One threonine, on a helix of holo-[acyl-carrier-protein] synthase from Mycoplasma genitalium, sits at the centre of the site this nanobody covers. All statements about binding here, structures and outcomes alike, come from computation rather than measurement.

Target sequence: MVVGIGIDVVQLKRFLTLVETSDCFAKRLLTSNELNSYWKLNNNQRANFLAVHWTLKEAIYKATSHIKPLFTKLEIYKLNNQYRCEFIQNINLLLSVSYTNCHVSAICLAQQNG

Starting nanobody: QVQLQESGGGLVQPGGSLRLSCAASGFTVRDYEMSWVRQAPGEGREWVSGIRPGDGTTDYADSVKGRFTIARDNVKNTLYLLMDSLKSDDTAVYYCAKVIIDSPGGPLDVDVSWGQGTQVTVSS

Predicted structure:
Amino acid sequence: MVVGIGIDVVQLKRFLTLVETSDCFAKRLLTSNELNSYWKLNNNQRANFLAVHWTLKEAIYKATSHIKPLFTKLEIYKLNNQYRCEFIQNINLLLSVSYTNCHVSAICLAQQNG
Amino acid sequence: QVQLQESGGGLVQPGGSLRLSCAASGFTVRDYEMSWVRQAPGEGREWVSGIRPGDGTTDYADSVKGRFTIARDNVKNTLYLLMDSLKSDDTAVYYCAKVIIDSPGGPLDVDVSWGQGTQVTVSS
């Protein structure tokens, strides 16, 4: 049963400015595991990483707004070339991301099992 | 009007030390995220260190961790960067930045106010 849907779109260029001027955004957005991966990246890769994770977590937040999940507790990972996030309370999240050269978009469909 | 004025740069030998200052006006330094950002010739900007509003939690890029210290003087409304064990790789223009980032749940917005920069040159 679908219990929520969320969509978000961001401009990639804003994230290069963030990477160049602040570590606080990354720390407020990413889990510990995601931060470990993030620090291994160069500035352009970090900007893309933040854009994807922000857009996904915003879509998740919008799809699950009655729960108001903390972004630092939402671990995004890839399995079989699909973005995934384990969620609480018997809810499955279906995630998809699309790109242009200027934007990242993400969608989240929240489904309740049973 | 927000203004940031960096000073304290100069020429120094490898292994030397410098203290950079950023005098702020038009806002209270304690209330905002403040950062030091550097740009070497022909390179992009590199975040060096930051200090959070309020509690003053600090952090550093791996390239400077253990050698640089960010500090804030709320009485003088001034941000500092204490640089020790300087290397030639640290040669750059250093900028003070006031950073405003909107929280989750709303449109992402990033607003940065910059100083004019101060040159640090590390050469033997």

Numbering runs sequentially along each chain and follows no antibody scheme. The threonine is target Thr21. Binder Val37, Trp47, Val99, Val112 and Trp114 surround it, and binder Ser35 hydrogen-bonds to its backbone. CDR1 and CDR2 face target Ser22, Asp23, Cys24 and Lys27, while CDR3 covers a hydrophobic patch of target Phe15, Leu18, Phe25 and Trp54. Each candidate is built on, and compared with, the best design so far, called the parent sequence.

## Candidate 1

With p.Gly105Ser applied, predicted binding to the target is maintained. Binder Gly105, in CDR3, only grazes target Glu58, and serine does the same. The added hydroxyl finds no steady partner, and the swap is not kept.

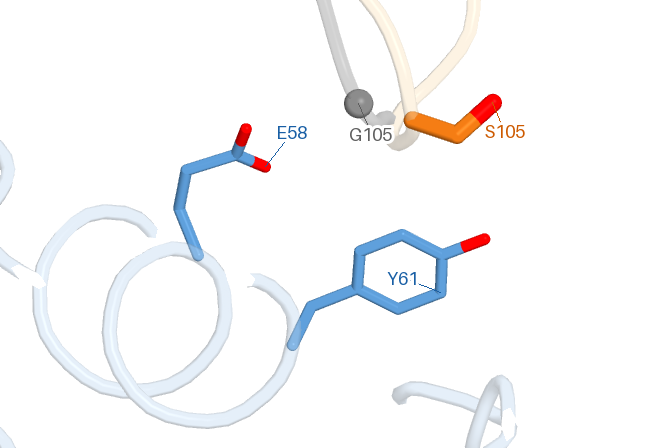
The p.Gly105Ser swap near target Glu58 and Tyr61, with the old side chain in gray, the new one in orange and target residues in blue. Throughout, dashed lines are the polar contacts of just the one model drawn; the text counts only contacts that most of the models share.

## Candidate 2

Our model suggests that p.Glu33Tyr + p.Ile101Thr severely hinders recognition of the target. In the parent sequence, Glu33 of CDR1 hydrogen-bonds to target Ser22 and rests against Cys24, close to the like charge of Asp23. Binder Ile101, in CDR3, lies on target Leu18 and Phe25.

The candidate cannot be placed reliably on the target. A smaller, polar threonine may suit that greasy surface poorly, but the two swaps are not separated here. Neither is kept.

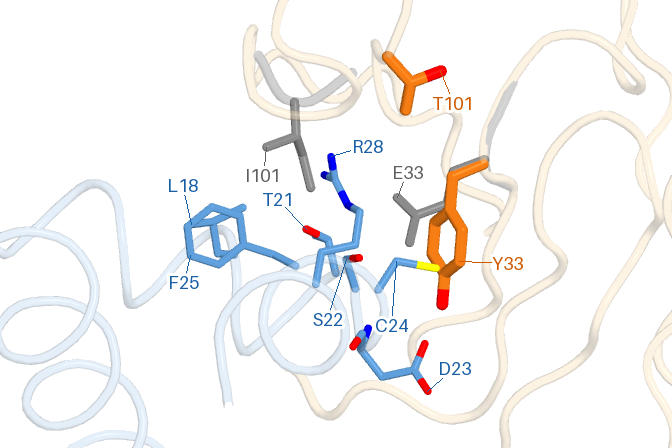
The p.Glu33Tyr + p.Ile101Thr variant laid onto the earlier pose, with target Leu18, Ser22, Asp23, Cys24 and Phe25 among the residues drawn.

## Candidate 3

Basically, p.Ser35Gly pushes predicted binding sharply downward. Binder Ser35, in CDR1, hydrogen-bonds to the backbone of target Thr21, and with glycine no trustworthy complex emerges. Losing the hydroxyl probably leaves a backbone group unpaired at the centre of the interface, and glycine may also loosen the binder's strand. Serine stays.

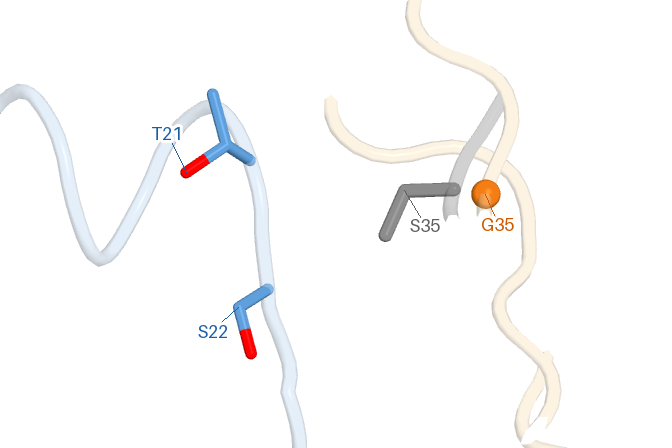
The p.Ser35Gly variant laid onto the earlier pose, beside target Thr21 and Ser22.

## Candidate 4

For the binder carrying p.Leu108Phe + p.Val110Ala, the modelled association is disfavored relative to the parent sequence. Binder Leu108 nestles among target Phe15, Leu18, Phe25 and Trp54, with a backbone hydrogen bond to Arg14. Its CDR3 neighbour Val110 also touches target Leu18.

The new arrangement is uncertain. The ring may crowd the patch, or alanine may leave target Leu18 uncovered. The pair is dropped.

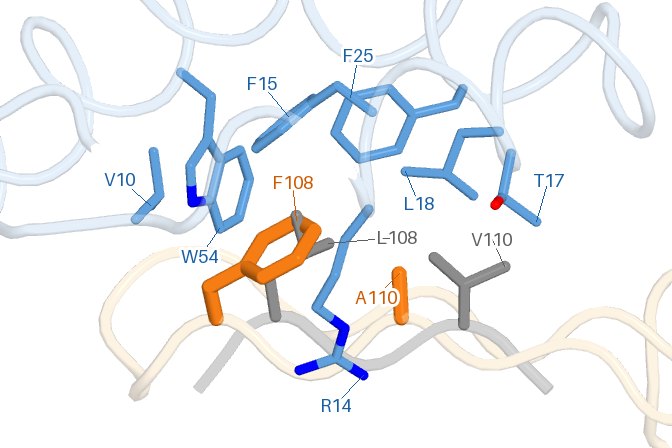
The p.Leu108Phe + p.Val110Ala swaps, with target residues including Arg14, Phe15, Leu18, Phe25 and Trp54.

## Candidate 5

With p.Leu108Asp applied, binding is expected to hold about level. Aspartate keeps the backbone hydrogen bond to target Arg14 but gives up leucine's hydrophobic contacts. Meanwhile, binder Pro107 settles against target Phe15 and Trp54. The loop seems to compensate by offering a neighbouring nonpolar residue, which could explain why so drastic a swap is tolerated. The parent sequence keeps leucine.

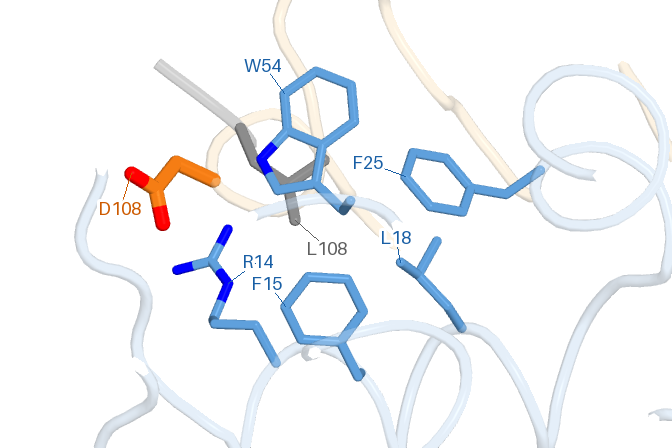
The p.Leu108Asp swap among target Arg14, Phe15, Leu18, Phe25 and Trp54.

## Candidate 6

Our model suggests that p.Val110Pro greatly hinders recognition of the target. Binder Val110 leans on target Leu18, whereas the proline variant has no dependable placement. Proline restricts the backbone and lacks an amide hydrogen, so it may distort the stretch of CDR3 that covers the patch. Valine stays.

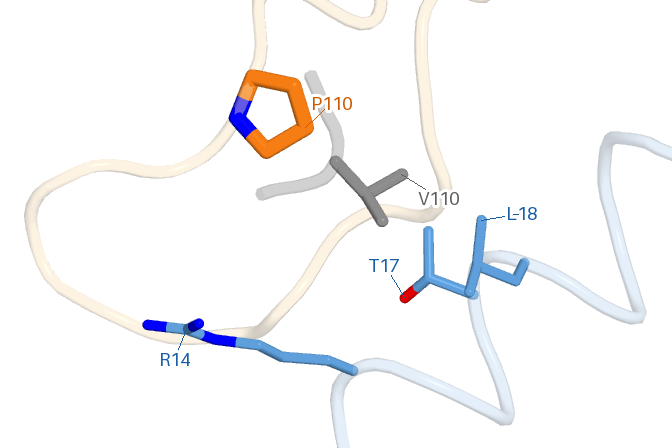
The p.Val110Pro variant laid onto the earlier pose, near target Arg14, Thr17 and Leu18.

## Candidate 7

Basically, p.Pro107Arg pushes predicted binding upward. Neither proline nor arginine at this CDR3 position holds a lasting contact with the target, and elsewhere binder Arg52 loses its packing against target Cys24. The contacts do not explain the gain. This candidate becomes the parent sequence.

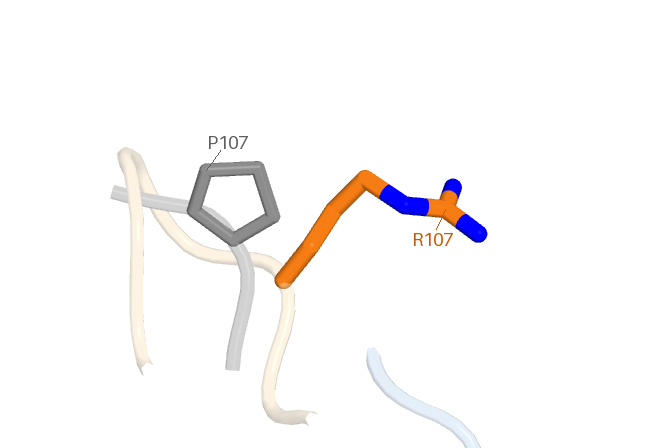
The p.Pro107Arg swap, with no target residue close enough to be drawn.

## Candidate 8

For the binder carrying p.Gly106Leu, the computed association is disfavored relative to the parent sequence. Binder Gly106 skims target Asp8, Trp54 and Glu58. Leucine reaches target Tyr61, but binder Ser103 comes away from target Trp54. The added bulk plausibly shifts CDR3, so that the new hydrophobic contact costs more than it returns. Glycine stays.

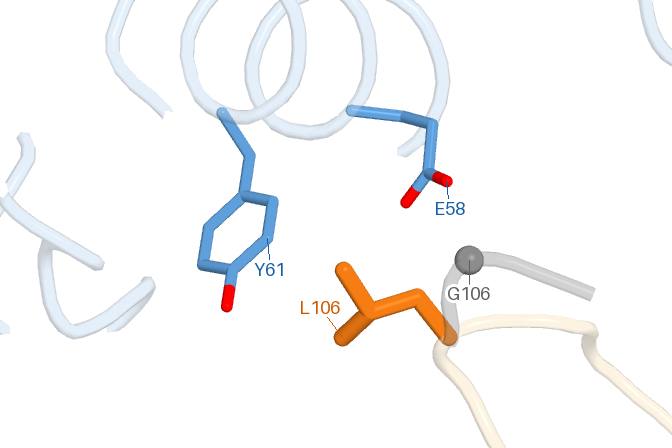
The p.Gly106Leu swap near target Glu58 and Tyr61, with the old binder laid onto the new pose.

## Candidate 9

With p.Arg52Tyr + p.Ser103Gly applied, predicted binding is greatly reduced. In the parent sequence, Arg52 of CDR2 only brushes target Cys24, and Ser103 of CDR3 rests on target Trp54. No reliable complex is obtained for the candidate. Glycine could forfeit the tryptophan contact and slacken the loop, but this pair cannot show which swap is responsible. Both are set aside.

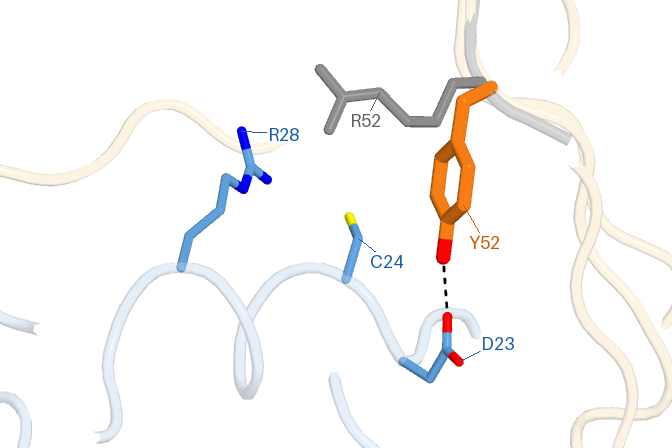
The p.Arg52Tyr swap beside target Asp23, Cys24 and Arg28.

## Candidate 10

Our model suggests that p.Glu33Pro + p.Gly105Glu strongly hinders recognition of the target. Binder Glu33 bonds to target Ser22 and touches Cys24, while binder Gly105 has no steady partner. The candidate's position on the target is unresolved. Proline cannot replace a side-chain hydrogen bond, and the new glutamate might be repelled by target Glu58, so either could contribute. The parent sequence stands.

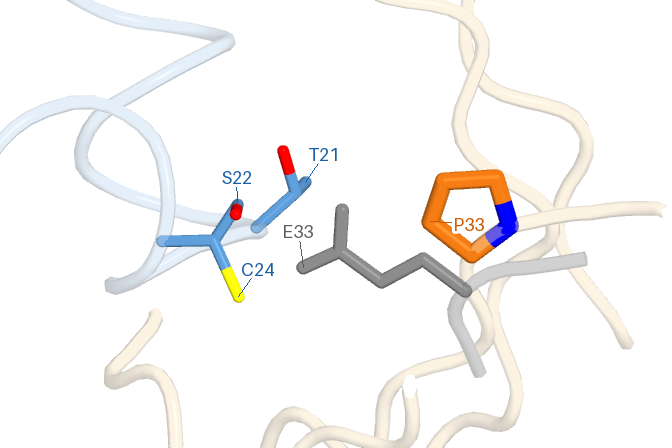
The p.Glu33Pro swap beside target Thr21, Ser22 and Cys24.

## Candidate 11

Basically, p.Ser35Ala pushes computed binding downward. The hydrogen bond from binder Ser35 to the target Thr21 backbone gives way to a glancing touch. Alanine is serine without its hydroxyl, so this is a fairly clean sign that the bond matters. The loss is milder than with glycine, perhaps because the methyl group still fills space and steadies the strand. Serine is retained.

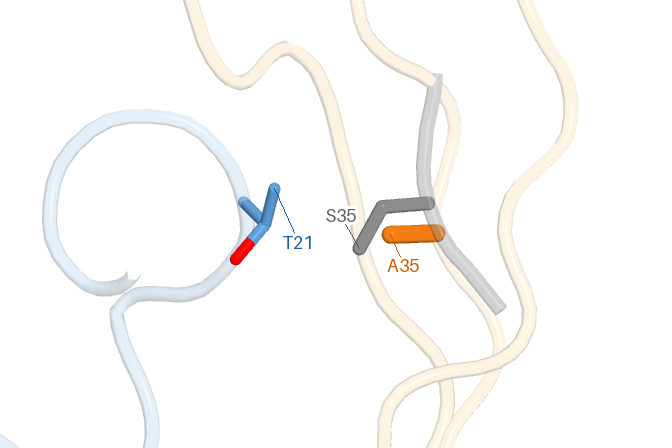
The p.Ser35Ala swap next to target Thr21.

## Candidate 12

For the binder carrying p.Val29Ile, the predicted association is on par with the parent sequence. This CDR1 position makes no persistent target contact with either side chain, so the extra carbon presumably has nothing to engage. The swap is not carried forward.

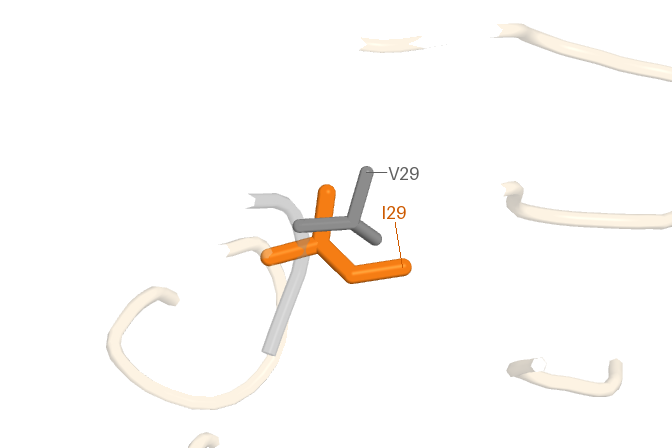
The p.Val29Ile swap, with no target residue near enough to appear.

## Candidate 13

With p.Glu33Tyr + p.Pro104Arg applied, modelled binding is enhanced. Binder Tyr33 trades glutamate's hydrogen bond to target Ser22 for packing against it, and still touches Cys24. It also hydrogen-bonds to both the backbone and the side chain of target Asp23. A neutral donor should suit this acidic spot better than another carboxylate.

Binder position 104, in CDR3, has no steady target contact before or after. The contacts therefore point to tyrosine, although neither swap is tested alone. The result also shifts suspicion in candidate 2 toward p.Ile101Thr. Both new swaps enter the parent sequence.

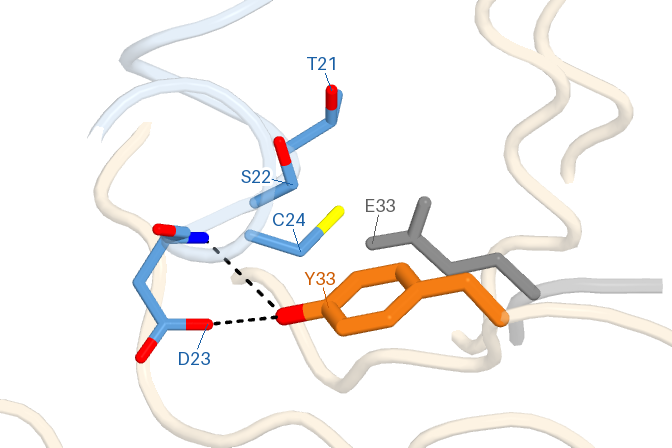
The p.Glu33Tyr swap with target Thr21, Ser22, Asp23 and Cys24.

## Candidate 14

Our model suggests that p.Arg52Tyr enhances recognition of the target. In the current parent sequence, Arg52 sits near the like charge of target Lys27. Tyrosine removes that pairing, hydrogen-bonds to target Asp23 and lies against Cys24. Binder Trp47 also gains contact with target Trp39.

Relief of repulsion and a closer fit probably both help. The loss in candidate 9 may thus reflect p.Ser103Gly, or the earlier background with binder Glu33. Tyr52 joins the parent sequence.

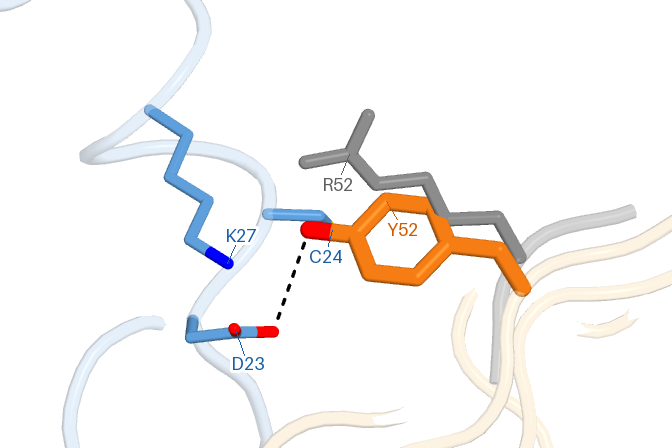
The p.Arg52Tyr swap with target Asp23, Cys24 and Lys27.

## Candidate 15

Basically, p.Gly105Ser pushes predicted binding downward. Glycine has no steady target contact here, serine grazes target Glu58, and binder Val110 picks up target Thr17. These contacts do not account for the loss. The same swap is neutral in candidate 1, so its effect apparently depends on the surrounding sequence, which now includes binder Arg104 and Arg107. Glycine stays.

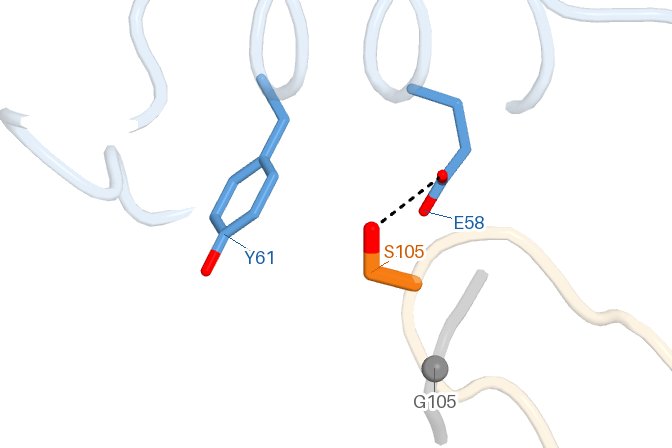
The p.Gly105Ser swap near target Glu58 and Tyr61.

## Candidate 16

For the binder carrying p.Ser103Ala, the modelled association is on par with the parent sequence. Alanine rests on target Trp54 as serine does, which suggests that this contact needs no hydroxyl. Binder Asp109 gains a salt bridge to target Arg14, without a net predicted benefit. The parent sequence is unchanged.

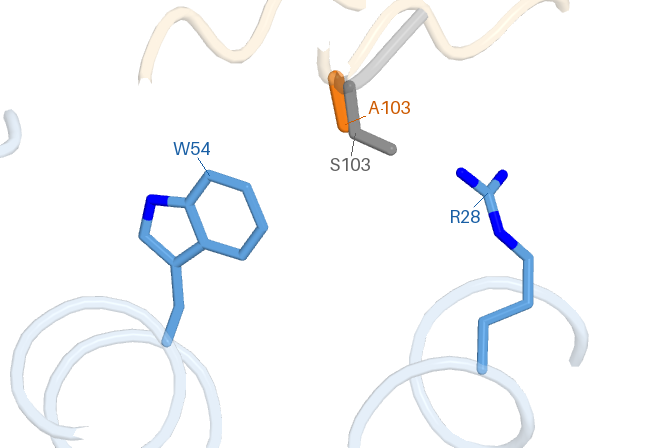
The p.Ser103Ala swap with target Arg28 and Trp54.

## Candidate 17

With p.Tyr52Ile + p.Val99Thr applied, binding is expected to fall steeply. Binder Tyr52 engages target Asp23 and Cys24, and binder Val99, in CDR3, presses on target Thr21. The candidate yields no credible binding geometry. Isoleucine cannot supply tyrosine's hydrogen bond, and threonine adds polarity to a largely nonpolar cradle. Either may be to blame, and neither is kept.

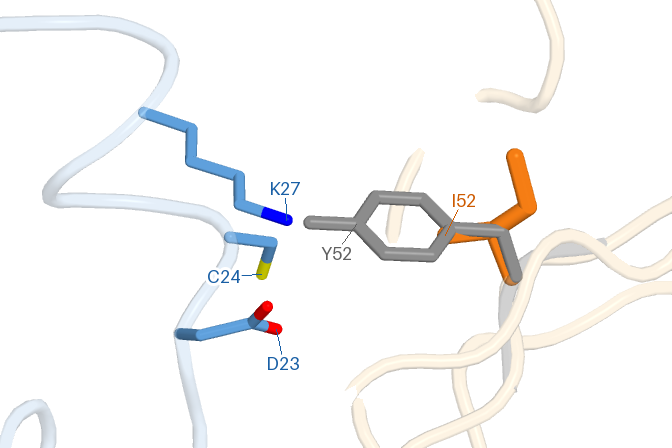
The p.Tyr52Ile swap, with the variant laid onto the earlier pose beside target Asp23, Cys24 and Lys27.

## Candidate 18

Our model suggests that p.Ser35Arg severely hinders recognition of the target. Serine bonds to the target Thr21 backbone, whereas the arginine variant cannot be positioned with confidence. Arginine can donate hydrogen bonds but is probably too long for this enclosed spot. Together with the glycine and alanine results, this implies a need for both small size and a hydroxyl. Serine stays.

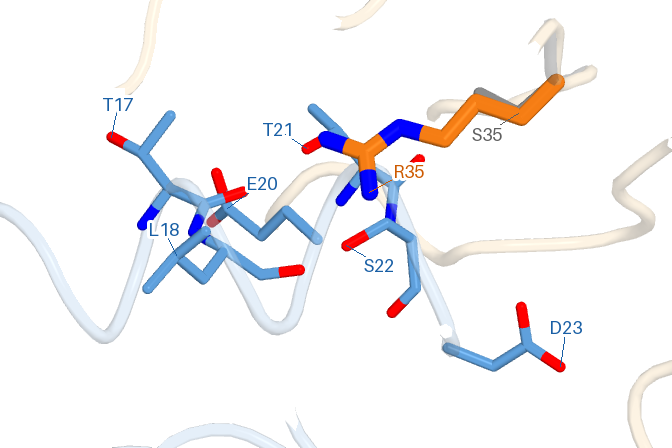
The p.Ser35Arg variant laid onto the earlier pose, with target Thr17, Leu18, Glu20, Thr21, Ser22 and Asp23.

## The resulting design

The best design is candidate 14, which carries p.Glu33Tyr + p.Arg52Tyr + p.Pro104Arg + p.Pro107Arg. Its predicted binding is far better than that of the starting nanobody, and its interface is modelled with moderate confidence.

Final sequence: QVQLQESGGGLVQPGGSLRLSCAASGFTVRDYYMSWVRQAPGEGREWVSGIYPGDGTTDYADSVKGRFTIARDNVKNTLYLLMDSLKSDDTAVYYCAKVIIDSRGGRLDVDVSWGQGTQVTVSS

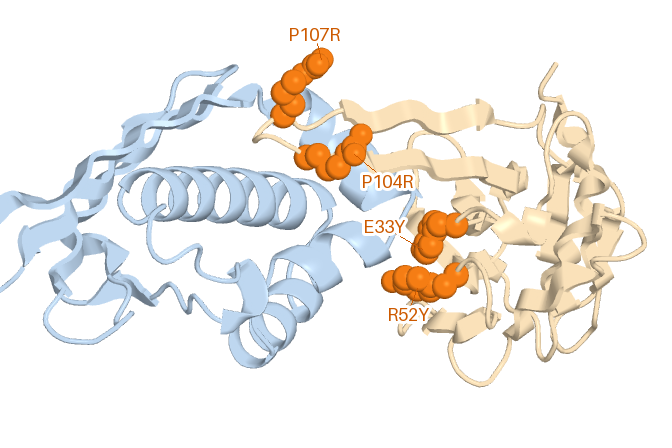
The whole final complex, with the target in pale blue, the binder in pale orange and the side chains that differ from the start as orange spheres.

## What this target wants

The predictions favor a nonpolar cradle around target Thr21, built from binder Val37, Trp47, Val99, Val112 and Trp114, although none of these is varied alone. The clearest requirement is binder Ser35, where glycine, alanine and arginine all lower predicted binding. Framework Arg45 and Trp47 add backbone hydrogen bonds to target Asn43 and Glu20, respectively.

Facing target Asp23 and Cys24, the predictions favor tyrosines at binder positions 33 and 52. These offer a ring and a neutral hydroxyl where the original side chains come near like charges. Binder Asp59 keeps a salt bridge to target Lys27.

Over the hydrophobic patch, the favored design retains binder Ile101, Leu108 and Val110, though position 108 tolerates aspartate when Pro107 is there to cover for it. Serine or alanine serves at binder position 103, against target Trp54. Arginine is favored at binder position 107 and accompanies a gain at 104, in both cases without an explanatory contact. The predictions argue against proline at binder position 110, bulk at 106 and replacing the glycine at 105.